The target is a bacterial cupin domain-containing protein.

Target sequence: MAGYYVDIEKRTRENKNFREVLFTGQLIQLVVMSLKPGEEIGLETYVDTDQYISVEDGNGKAIVDEIVYELKPGSALVIPAGTEYNIINTSTTEALKLSTVYIPPDYAEGTIDRTKSEGIGYGRGPDN

Starting minibinder: DKIRVEAEAVEKDDTVDVTVTVYNDDEVILEATVEIPKKAGAVARAEIEEDGNRFYIEVWIDKNGNLYARAEVTIDGKKFIVQVFVEKVELQ

Here is the predicted structure of the unmutated complex.
């Protein structure tokens, strides 16, 4: 396997999907995210997965176990497994562009979530 | 809340039945079965509401036949996300 190469700054800035999985390895998963103005991930805890989150464009804040961190281009954040957190886009006009690494992988390979939530109800809803 | 997920698979000729069990503090709060085709990149999803809790279950098979179960469990407005490896299946 030749690995996976991407201009992550460009790819992250160009991404318009809420979440898109770029590469799924055995131990690591690379994902890009875009939060619309005022959008947030919502309070969540990954029970068994560490996260590294890098801000490529935009501004926001992270709440990690009630501690608030300002996010700006060049910010990085490590969220250990079991830690409750949220990411909030504080801009009213611009998107917040994130690249995220999950260790180990947590999303199905090739997942694309166009929006945080689709209509009334939840995200990638069943088509079954 | 200590959320834990276990999953068990029963292979059929062309599909797999995956039973996902979700525990909160060692008490079963969900048991659900999702059927998925034995194909690389297959994904099957279910959304369930039970006893005021919300569950999103995603079962998927990677390109090597590894089967995973992923649960998003919402209890009192708090979301917990867990993925477990289930088993390697024979791709069709």
């Amino acid at each position: 396997m030749a690995g996976y190469y991407v201009d992550i700054e460009k790819r992250t800035r160009e991404n318009k999907n809420f979440r898109e999985v770029l590469f799924t390895g055995q131990l690591i998963q690379l994902v890009v995210m875009s939060l619309k103005p005022g959008e947030e991930i919502g309070l969540e805890t990954y029970v068994d997965t560490d996260q590294y989150i890098s801000v490529e464009d935009g501004n926001g804040k992270a709440i990690v176990d009630e501690i608030v961190y300002e996010l700006k281009p060049g910010s990085a954040l490590v969220i250990p497994a079991g830690t409750e957190y949220n990411i909030i886009n504080t801009s009213t006009t611009e998107a917040l562009k994130l690249s995220t690494v999950y260790i180990p992988p947590d999303y199905a390979e090739g997942t694309i979530d166009r929006t945080k939530s689709e209509g009334i109800g939840y995200g990638r809803g069943p088509d079954n | 809340d200590k959320i834990r997920v276990e999953a068990e698979a029963v292979e059929k000729d062309d599909t797999v039945d995956v039973t996902v069990t979700v525990y909160n503090d060692d008490e079963v709060i969900l048991e659900a079965t999702v059927e998925i085709p034995k194909k690389a990149g297959a994904v099957a999803r279910a959304e369930i509401e039970e006893d005021g809790n919300r569950f999103y279950i995603e079962v998927w098979i990677d390109k090597n036949g590894n089967l995973y179960a992923r649960a998003e469990v919402t209890i009192d407005g708090k979301k917990f996300i867990v993925q477990v490896f289930v088993e390697k299946v024979e791709l069709q």

All structures and rankings here come from prediction, and no affinity has been measured.

The first variant combines Tyr56 to Arg, Arg70 to Lys, Glu72 to Lys and Phe80 to Glu, and ranks far below the starting design. No reliable binding mode emerges. Originally, binder Arg70 forms a salt bridge with target Asp106, Tyr56 and Glu72 engage target Arg124, and Phe80 covers target Thr45 and Val47. Positive charges facing an arginine and a carboxylate facing a valine are plausible liabilities.

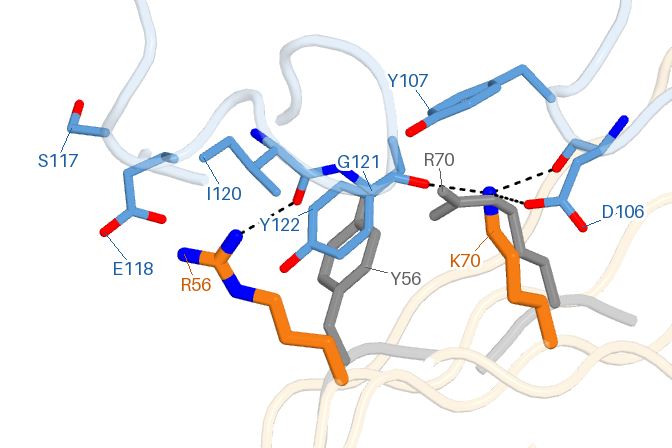
Arg70 to Lys and Tyr56 to Arg, with old side chains gray, new ones orange and target residues, including Asp106, Tyr107 and Tyr122, blue. Dashes in these pictures mark polar contacts in a single prediction; only those that persist from model to model count as bonds in the text.

Arg54 to Lys with Phe80 to Ile leaves the ranking essentially unchanged, so the starting design remains the incumbent. Lys54 loses contact with target Tyr122, and Ile80 only grazes target Thr45 and Val47. A new salt bridge from binder Lys78 to target Glu84 may compensate.

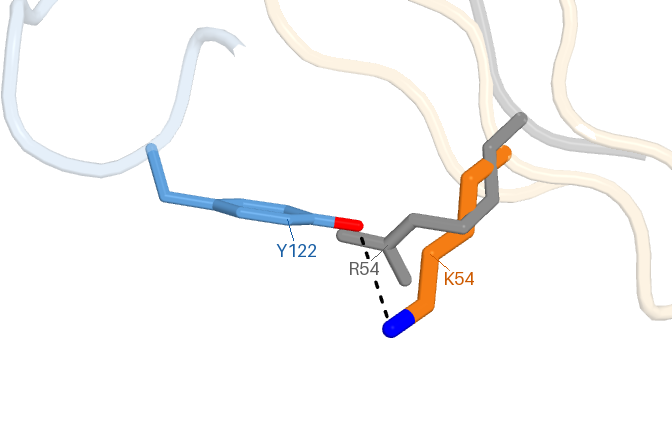
Arg54 to Lys, shown with target Tyr122.

With Ala44 to Ile and Glu58 to His, the modelled interface deteriorates. Binder position 44 has no lasting target contact in either form, while position 58 trades faint contacts with target Ala108 and Thr111 for one with Gly121. These differences do not explain the decline.

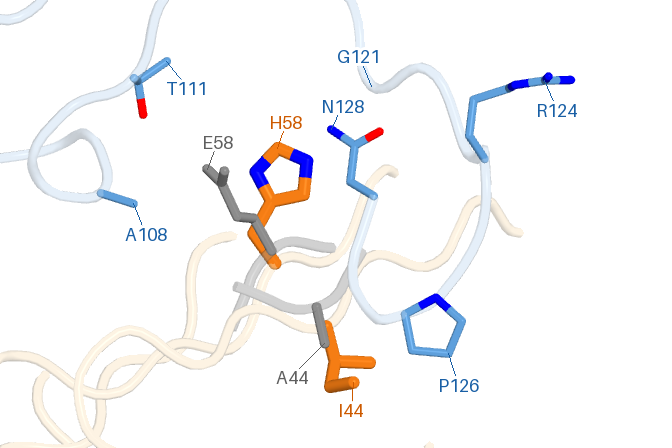
Glu58 to His and Ala44 to Ile, with target Ala108, Thr111, Gly121 and Arg124.

Arg70 to Ile together with Phe80 to His ranks much lower, and the binder cannot be placed with confidence. Isoleucine cannot reproduce arginine's salt bridge to target Asp106 or its hydrogen bonds to that loop. Histidine also offers target Val47 a more polar ring than phenylalanine does.

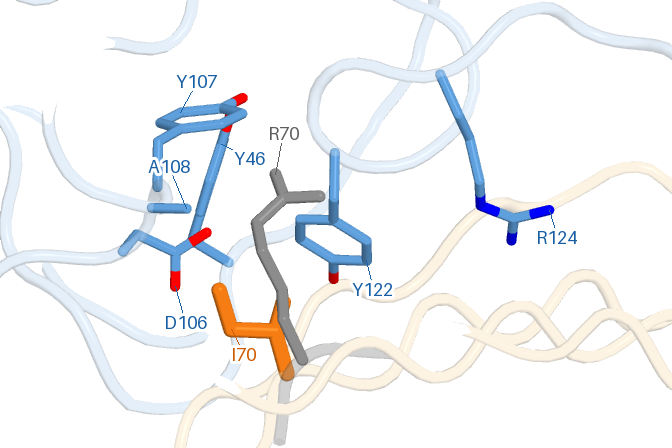
Arg70 to Ile, with target Asp106, Tyr107 and Ala108.

Arg45 to Tyr and Arg54 to Phe make no appreciable difference. Binder Tyr45 brushes target Arg124 and Gly125, where the arginine had no consistent partner, and Phe54 meets target Tyr122 more lightly than Arg54 did. Both positions appear peripheral.

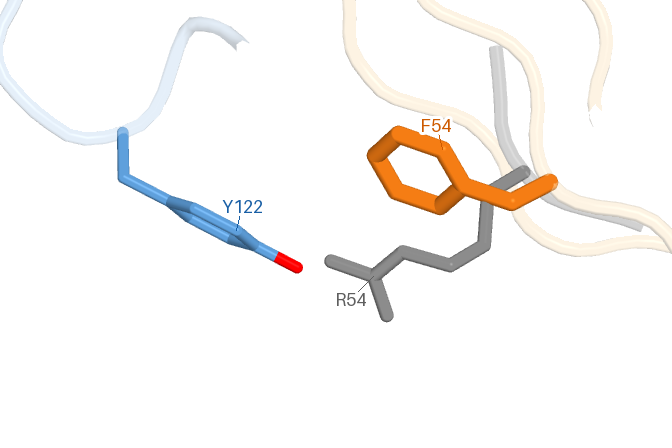
Arg54 to Phe, shown with target Tyr122.

The variant carrying Trp60 to Tyr and Ile81 to Leu ranks higher and becomes the incumbent. Leu81 preserves the packing against target Glu44 and Tyr46 and the backbone hydrogen bonds to Thr45 and Val47, which join the binder's seventh strand to a target strand. Tyr60 keeps target Ala108 but gives up Tyr107. The backbone of binder Gln83 gains a hydrogen bond to target Asp106, while Arg70 loses one to Tyr107. This mixed exchange offers no clear cause for the gain.

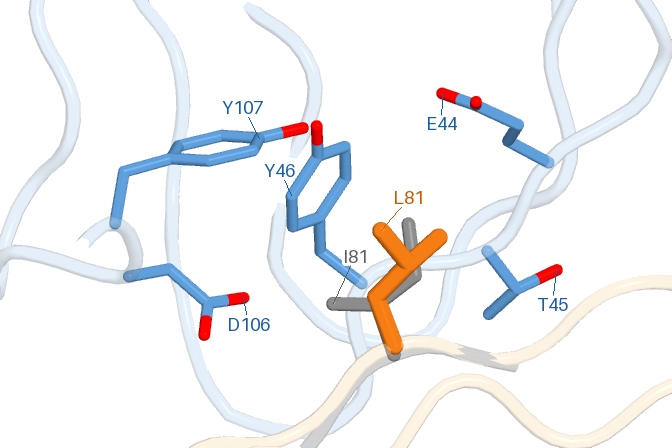
Ile81 to Leu, with target Glu44, Thr45 and Tyr46.

After Tyr56 to Ser and Leu81 to Tyr, the modelled interface deteriorates sharply. Ser56 still lies against target Gly121 and adds Ile120. Tyr81 retains the strand pairing and adds a hydrogen bond to target Glu44. The contacts give no warning, although a lost ring at 56 or excess bulk at 81 could be costly.

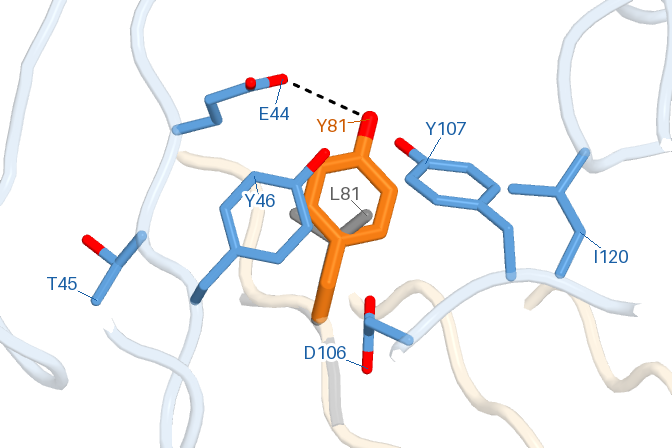
Leu81 to Tyr, with target Glu44, Tyr46 and Tyr107.

Tyr56 to His with Phe80 to Ile ranks lower. Position 56 moves from target Gly121 to Arg124, Ile80 makes only glancing contact with target Thr45 and Val47, and binder Gln83 loses its backbone bond to target Asp106. Ile80 was tolerated earlier, which casts suspicion on His56, though the background differs.

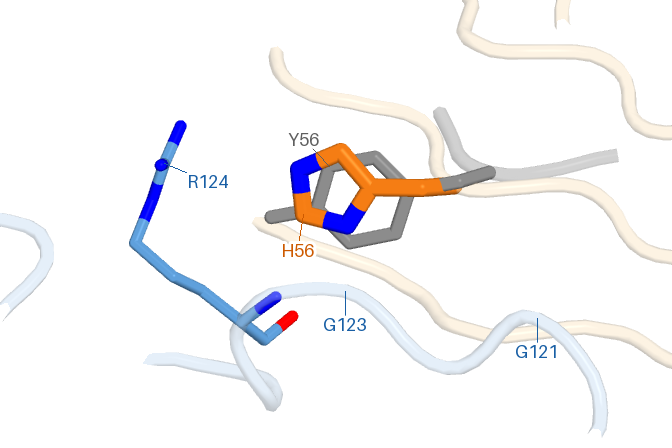
Tyr56 to His, with target Gly121, Gly123 and Arg124.

A large drop follows Tyr56 to Leu and Arg70 to Met. The binder shifts, and Leu56 leaves target Gly121 for a faint contact with Ile120. Met70 loses both the hydrogen bond to the target Asp106 backbone and the packing against Tyr107. A long side chain without arginine's hydrogen-bond donors may be insufficient here.

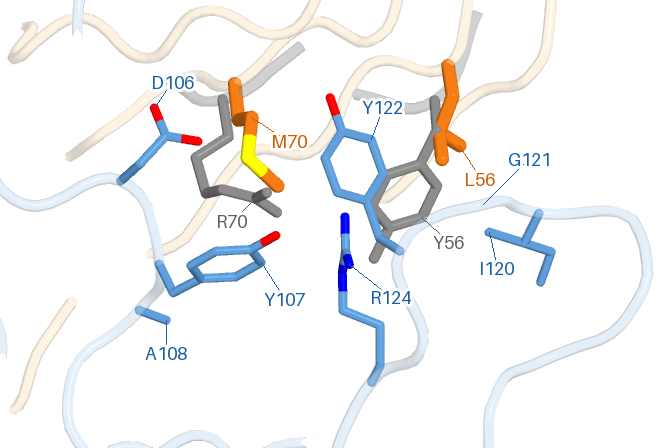
Arg70 to Met and Tyr56 to Leu, with target Asp106, Tyr107, Ile120 and Gly121.

Phe80 to Gln and Leu81 to Met rank below the incumbent. Met81 keeps leucine's contacts, but Gln80 scarcely reaches target Thr45 and Val47, and binder Gln83 loses its backbone bond to target Asp106. A flexible amide probably covers those threonine and valine methyl groups less well than a ring.

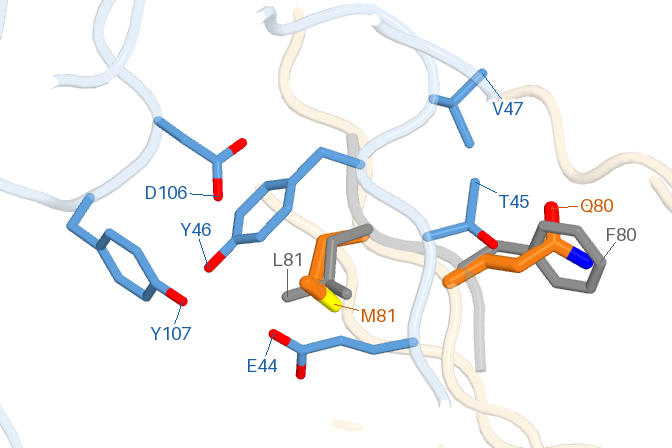
Leu81 to Met and Phe80 to Gln, with target Glu44, Thr45, Tyr46 and Val47.

With Glu47 to Tyr and Gln83 to Arg, the modelled interface improves, and both mutations are carried forward. Binder Tyr47 rests against target Tyr122, which the glutamate only skimmed. Arg83 keeps the hydrogen bond to the target Pro105 backbone and now lies against both Pro105 and Asp106, although the backbone bond from position 83 is gone. Binder Tyr60 gains a hydrogen bond to the Asp106 backbone and contact with Tyr107. Fuller coverage of these target loops may explain the gain.

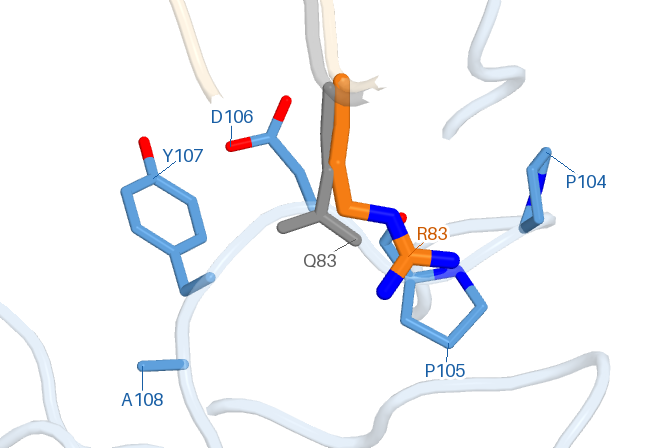
Gln83 to Arg, with target Pro104, Pro105 and Asp106.

Glu58 to Asp, Arg70 to Ile, Leu81 to Lys and Val82 to Thr together rank lower. The binder shifts and finds new partners: Asp58 pairs with target Arg124, Lys81 with Glu44, and Thr82 with Asp48. However, Lys81 also approaches the like-charged target Arg19, Ile70 abandons Asp106, and binder Tyr47 and Tyr60 lose their recent gains. The new polar contacts apparently cannot repay those losses.

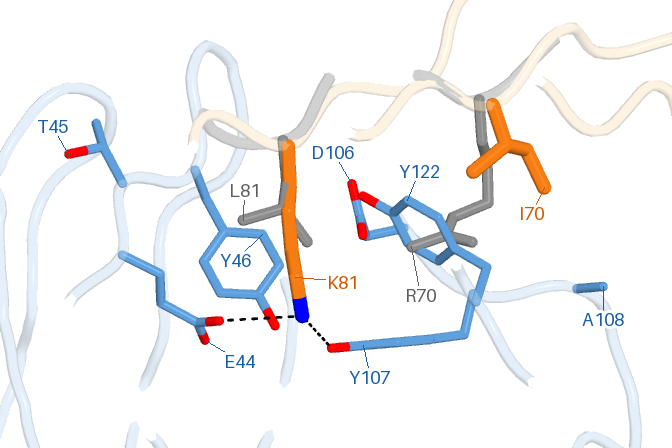
Leu81 to Lys and Arg70 to Ile, with target Glu44, Tyr46, Asp106 and Tyr122.

The combination of Arg45 to Phe, Lys78 to Arg, Phe80 to Tyr and Leu81 to Ile ranks higher and takes over as incumbent. Binder Phe45 has no stable contact but removes a positive charge near target Arg124. Arg78 turns a marginal contact with target Glu84 into a salt bridge. Tyr80 holds target Thr45 but no longer Val47, Ile81 keeps leucine's contacts, and Arg70 loses its bond to the target Asp106 backbone. Better charge matching is a plausible explanation, though no mutation is isolated.

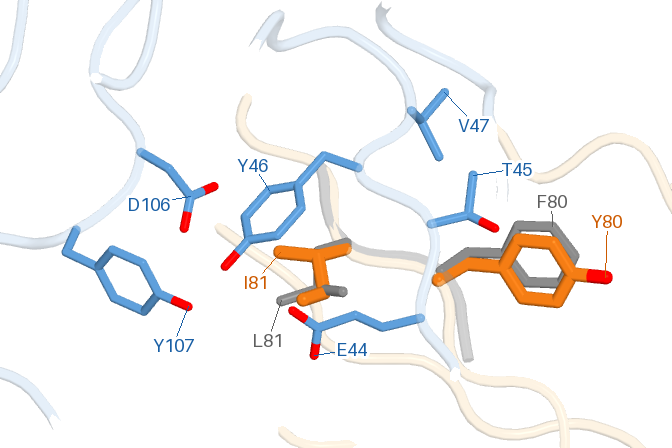
Leu81 to Ile and Phe80 to Tyr, with target Glu44, Thr45, Tyr46 and Val47.

Tyr47 to Leu, Glu72 to Lys, Arg78 to Lys and Val82 to Phe make the modelled interface much worse. Lys78 still pairs with target Glu84, and Phe82 still meets target Val47. Binder Leu47, however, largely loses the tyrosine's contact with target Ile120 and Gly121. Lys72 bonds to the target Gly119 backbone but sits near Arg19. Repulsion and thinner packing may both contribute.

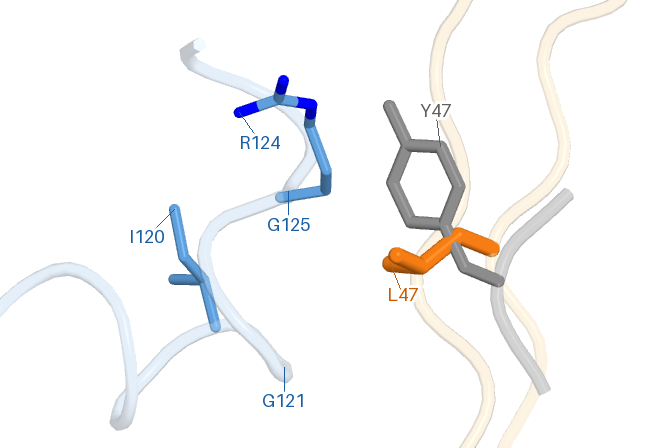
Tyr47 to Leu, with target Ile120 and Gly121.

The ranking holds level with Val43 to Ile and Val82 to Leu, and the incumbent stays. Binder position 43 remains at the fringe of target Ala108, while Leu82 covers target Val47 as valine did. Both sites seem to accept a little more aliphatic bulk, and added contacts elsewhere bring no evident benefit.

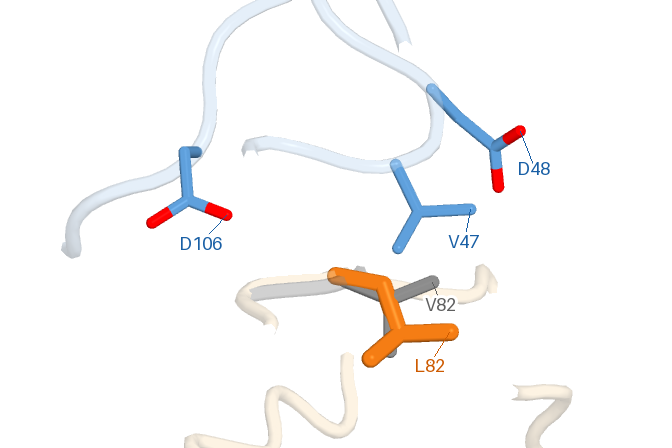
Val82 to Leu, with target Val47, Asp48 and Asp106.

Tyr80 to Val with Ile81 to Tyr ranks lower. Val80 makes only slight contact with target Thr45, which the ring had covered. Tyr81 again keeps the strand pairing and hydrogen bonds to target Glu44, and again the variant falls behind. Moving the ring one position along the strand seems a poor exchange.

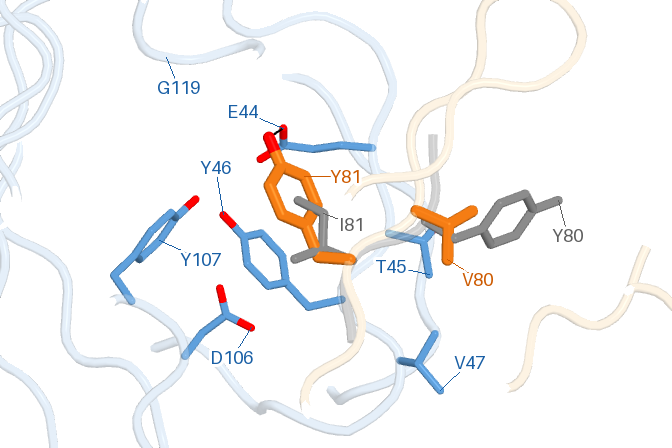
Ile81 to Tyr and Tyr80 to Val, with target Glu44, Thr45, Tyr46 and Val47.

Tyr47 to Arg, Glu58 to Met, Tyr60 to Arg and Ala69 to Val send the ranking far down. The binder shifts, and its Arg47 loses target Ile120 and Gly121. Met58 exchanges a salt bridge with target Arg124 for contact with Tyr122, and Arg60 forfeits the hydrogen bonds to the target Asp106 and Tyr107 backbone. Position 69 stays off the interface. The added positive charge may also suit the Arg124 region poorly.

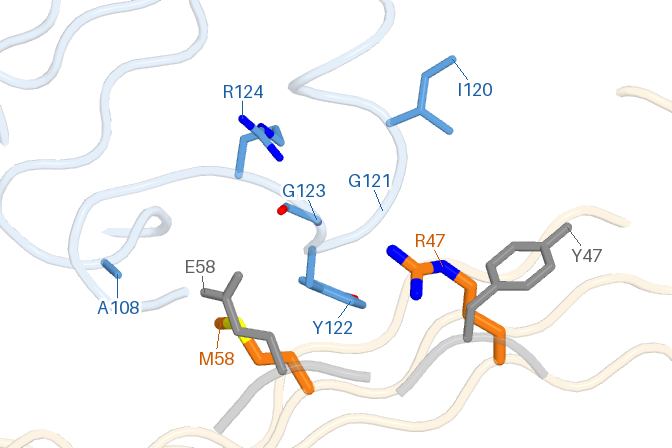
Tyr47 to Arg and Glu58 to Met, with target Ile120, Gly121, Tyr122 and Arg124.

Tyr47 to Met and Lys63 to Arg rank about level with the incumbent, which is retained. Binder Met47 settles against target Tyr122 instead of Ile120 and Gly121, suggesting that a ring is not essential. In a binder loop, Arg63 preserves lysine's salt bridge to target Glu109.

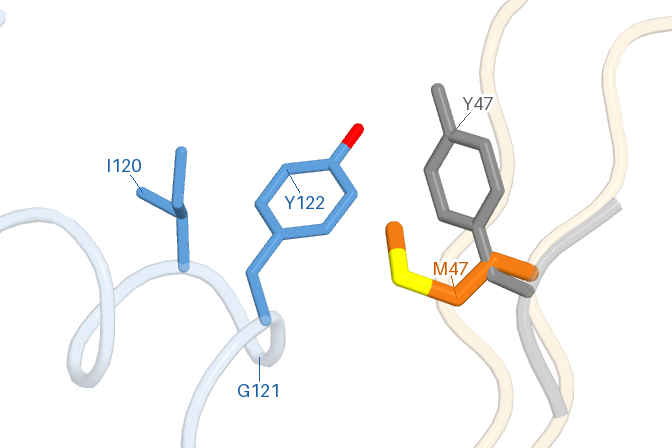
Tyr47 to Met, with target Ile120, Gly121 and Tyr122.

The best design carries Arg45 to Phe, Glu47 to Tyr, Trp60 to Tyr, Lys78 to Arg, Phe80 to Tyr and Gln83 to Arg, with position 81 back at its original isoleucine. It ranks far above the start, and its interface is predicted with confidence.

Final sequence: DKIRVEAEAVEKDDTVDVTVTVYNDDEVILEATVEIPKKAGAVAFAYIEEDGNRFYIEVYIDKNGNLYARAEVTIDGRKYIVRVFVEKVELQ

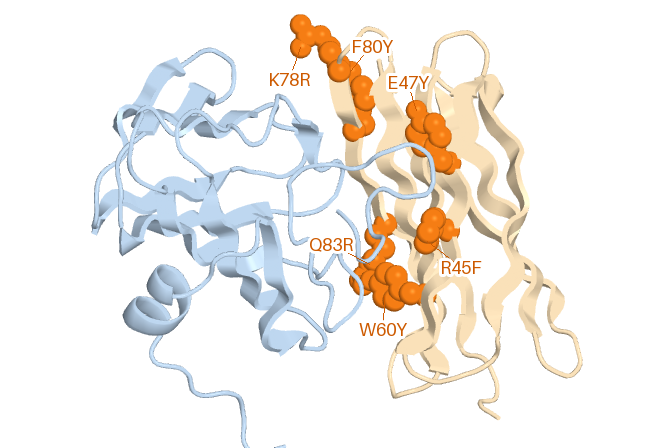
The final complex, with the target pale blue, the binder pale orange and side chains that differ from the start as orange spheres.

For this target, the predictions favor a binder strand whose residues 79 and 81 pair with the backbone of target Thr45 and Val47. Along it they prefer Phe or Tyr at 80 over target Thr45, Ile or Leu at 81 against Glu44 and Tyr46, and Val or Leu at 82 against Val47. The target loop from Pro105 to Ala108 is best served by binder Arg70, Tyr60 and Arg83, which combine packing with hydrogen bonds or a salt bridge. Tyr or Met at binder position 47 suits the target stretch from Ile120 to Tyr122. Around the edge, the favored charges are positive at binder positions 63 and 78, facing target Glu109 and Glu84, and negative at 58, facing Arg124.

The predictions argue against replacing binder Arg70 or Tyr56, placing tyrosine at 81, or adding positive charge near target Arg19 and Arg124. Because every variant changes several residues, these preferences are inferences from recurring patterns and not established effects of single mutations.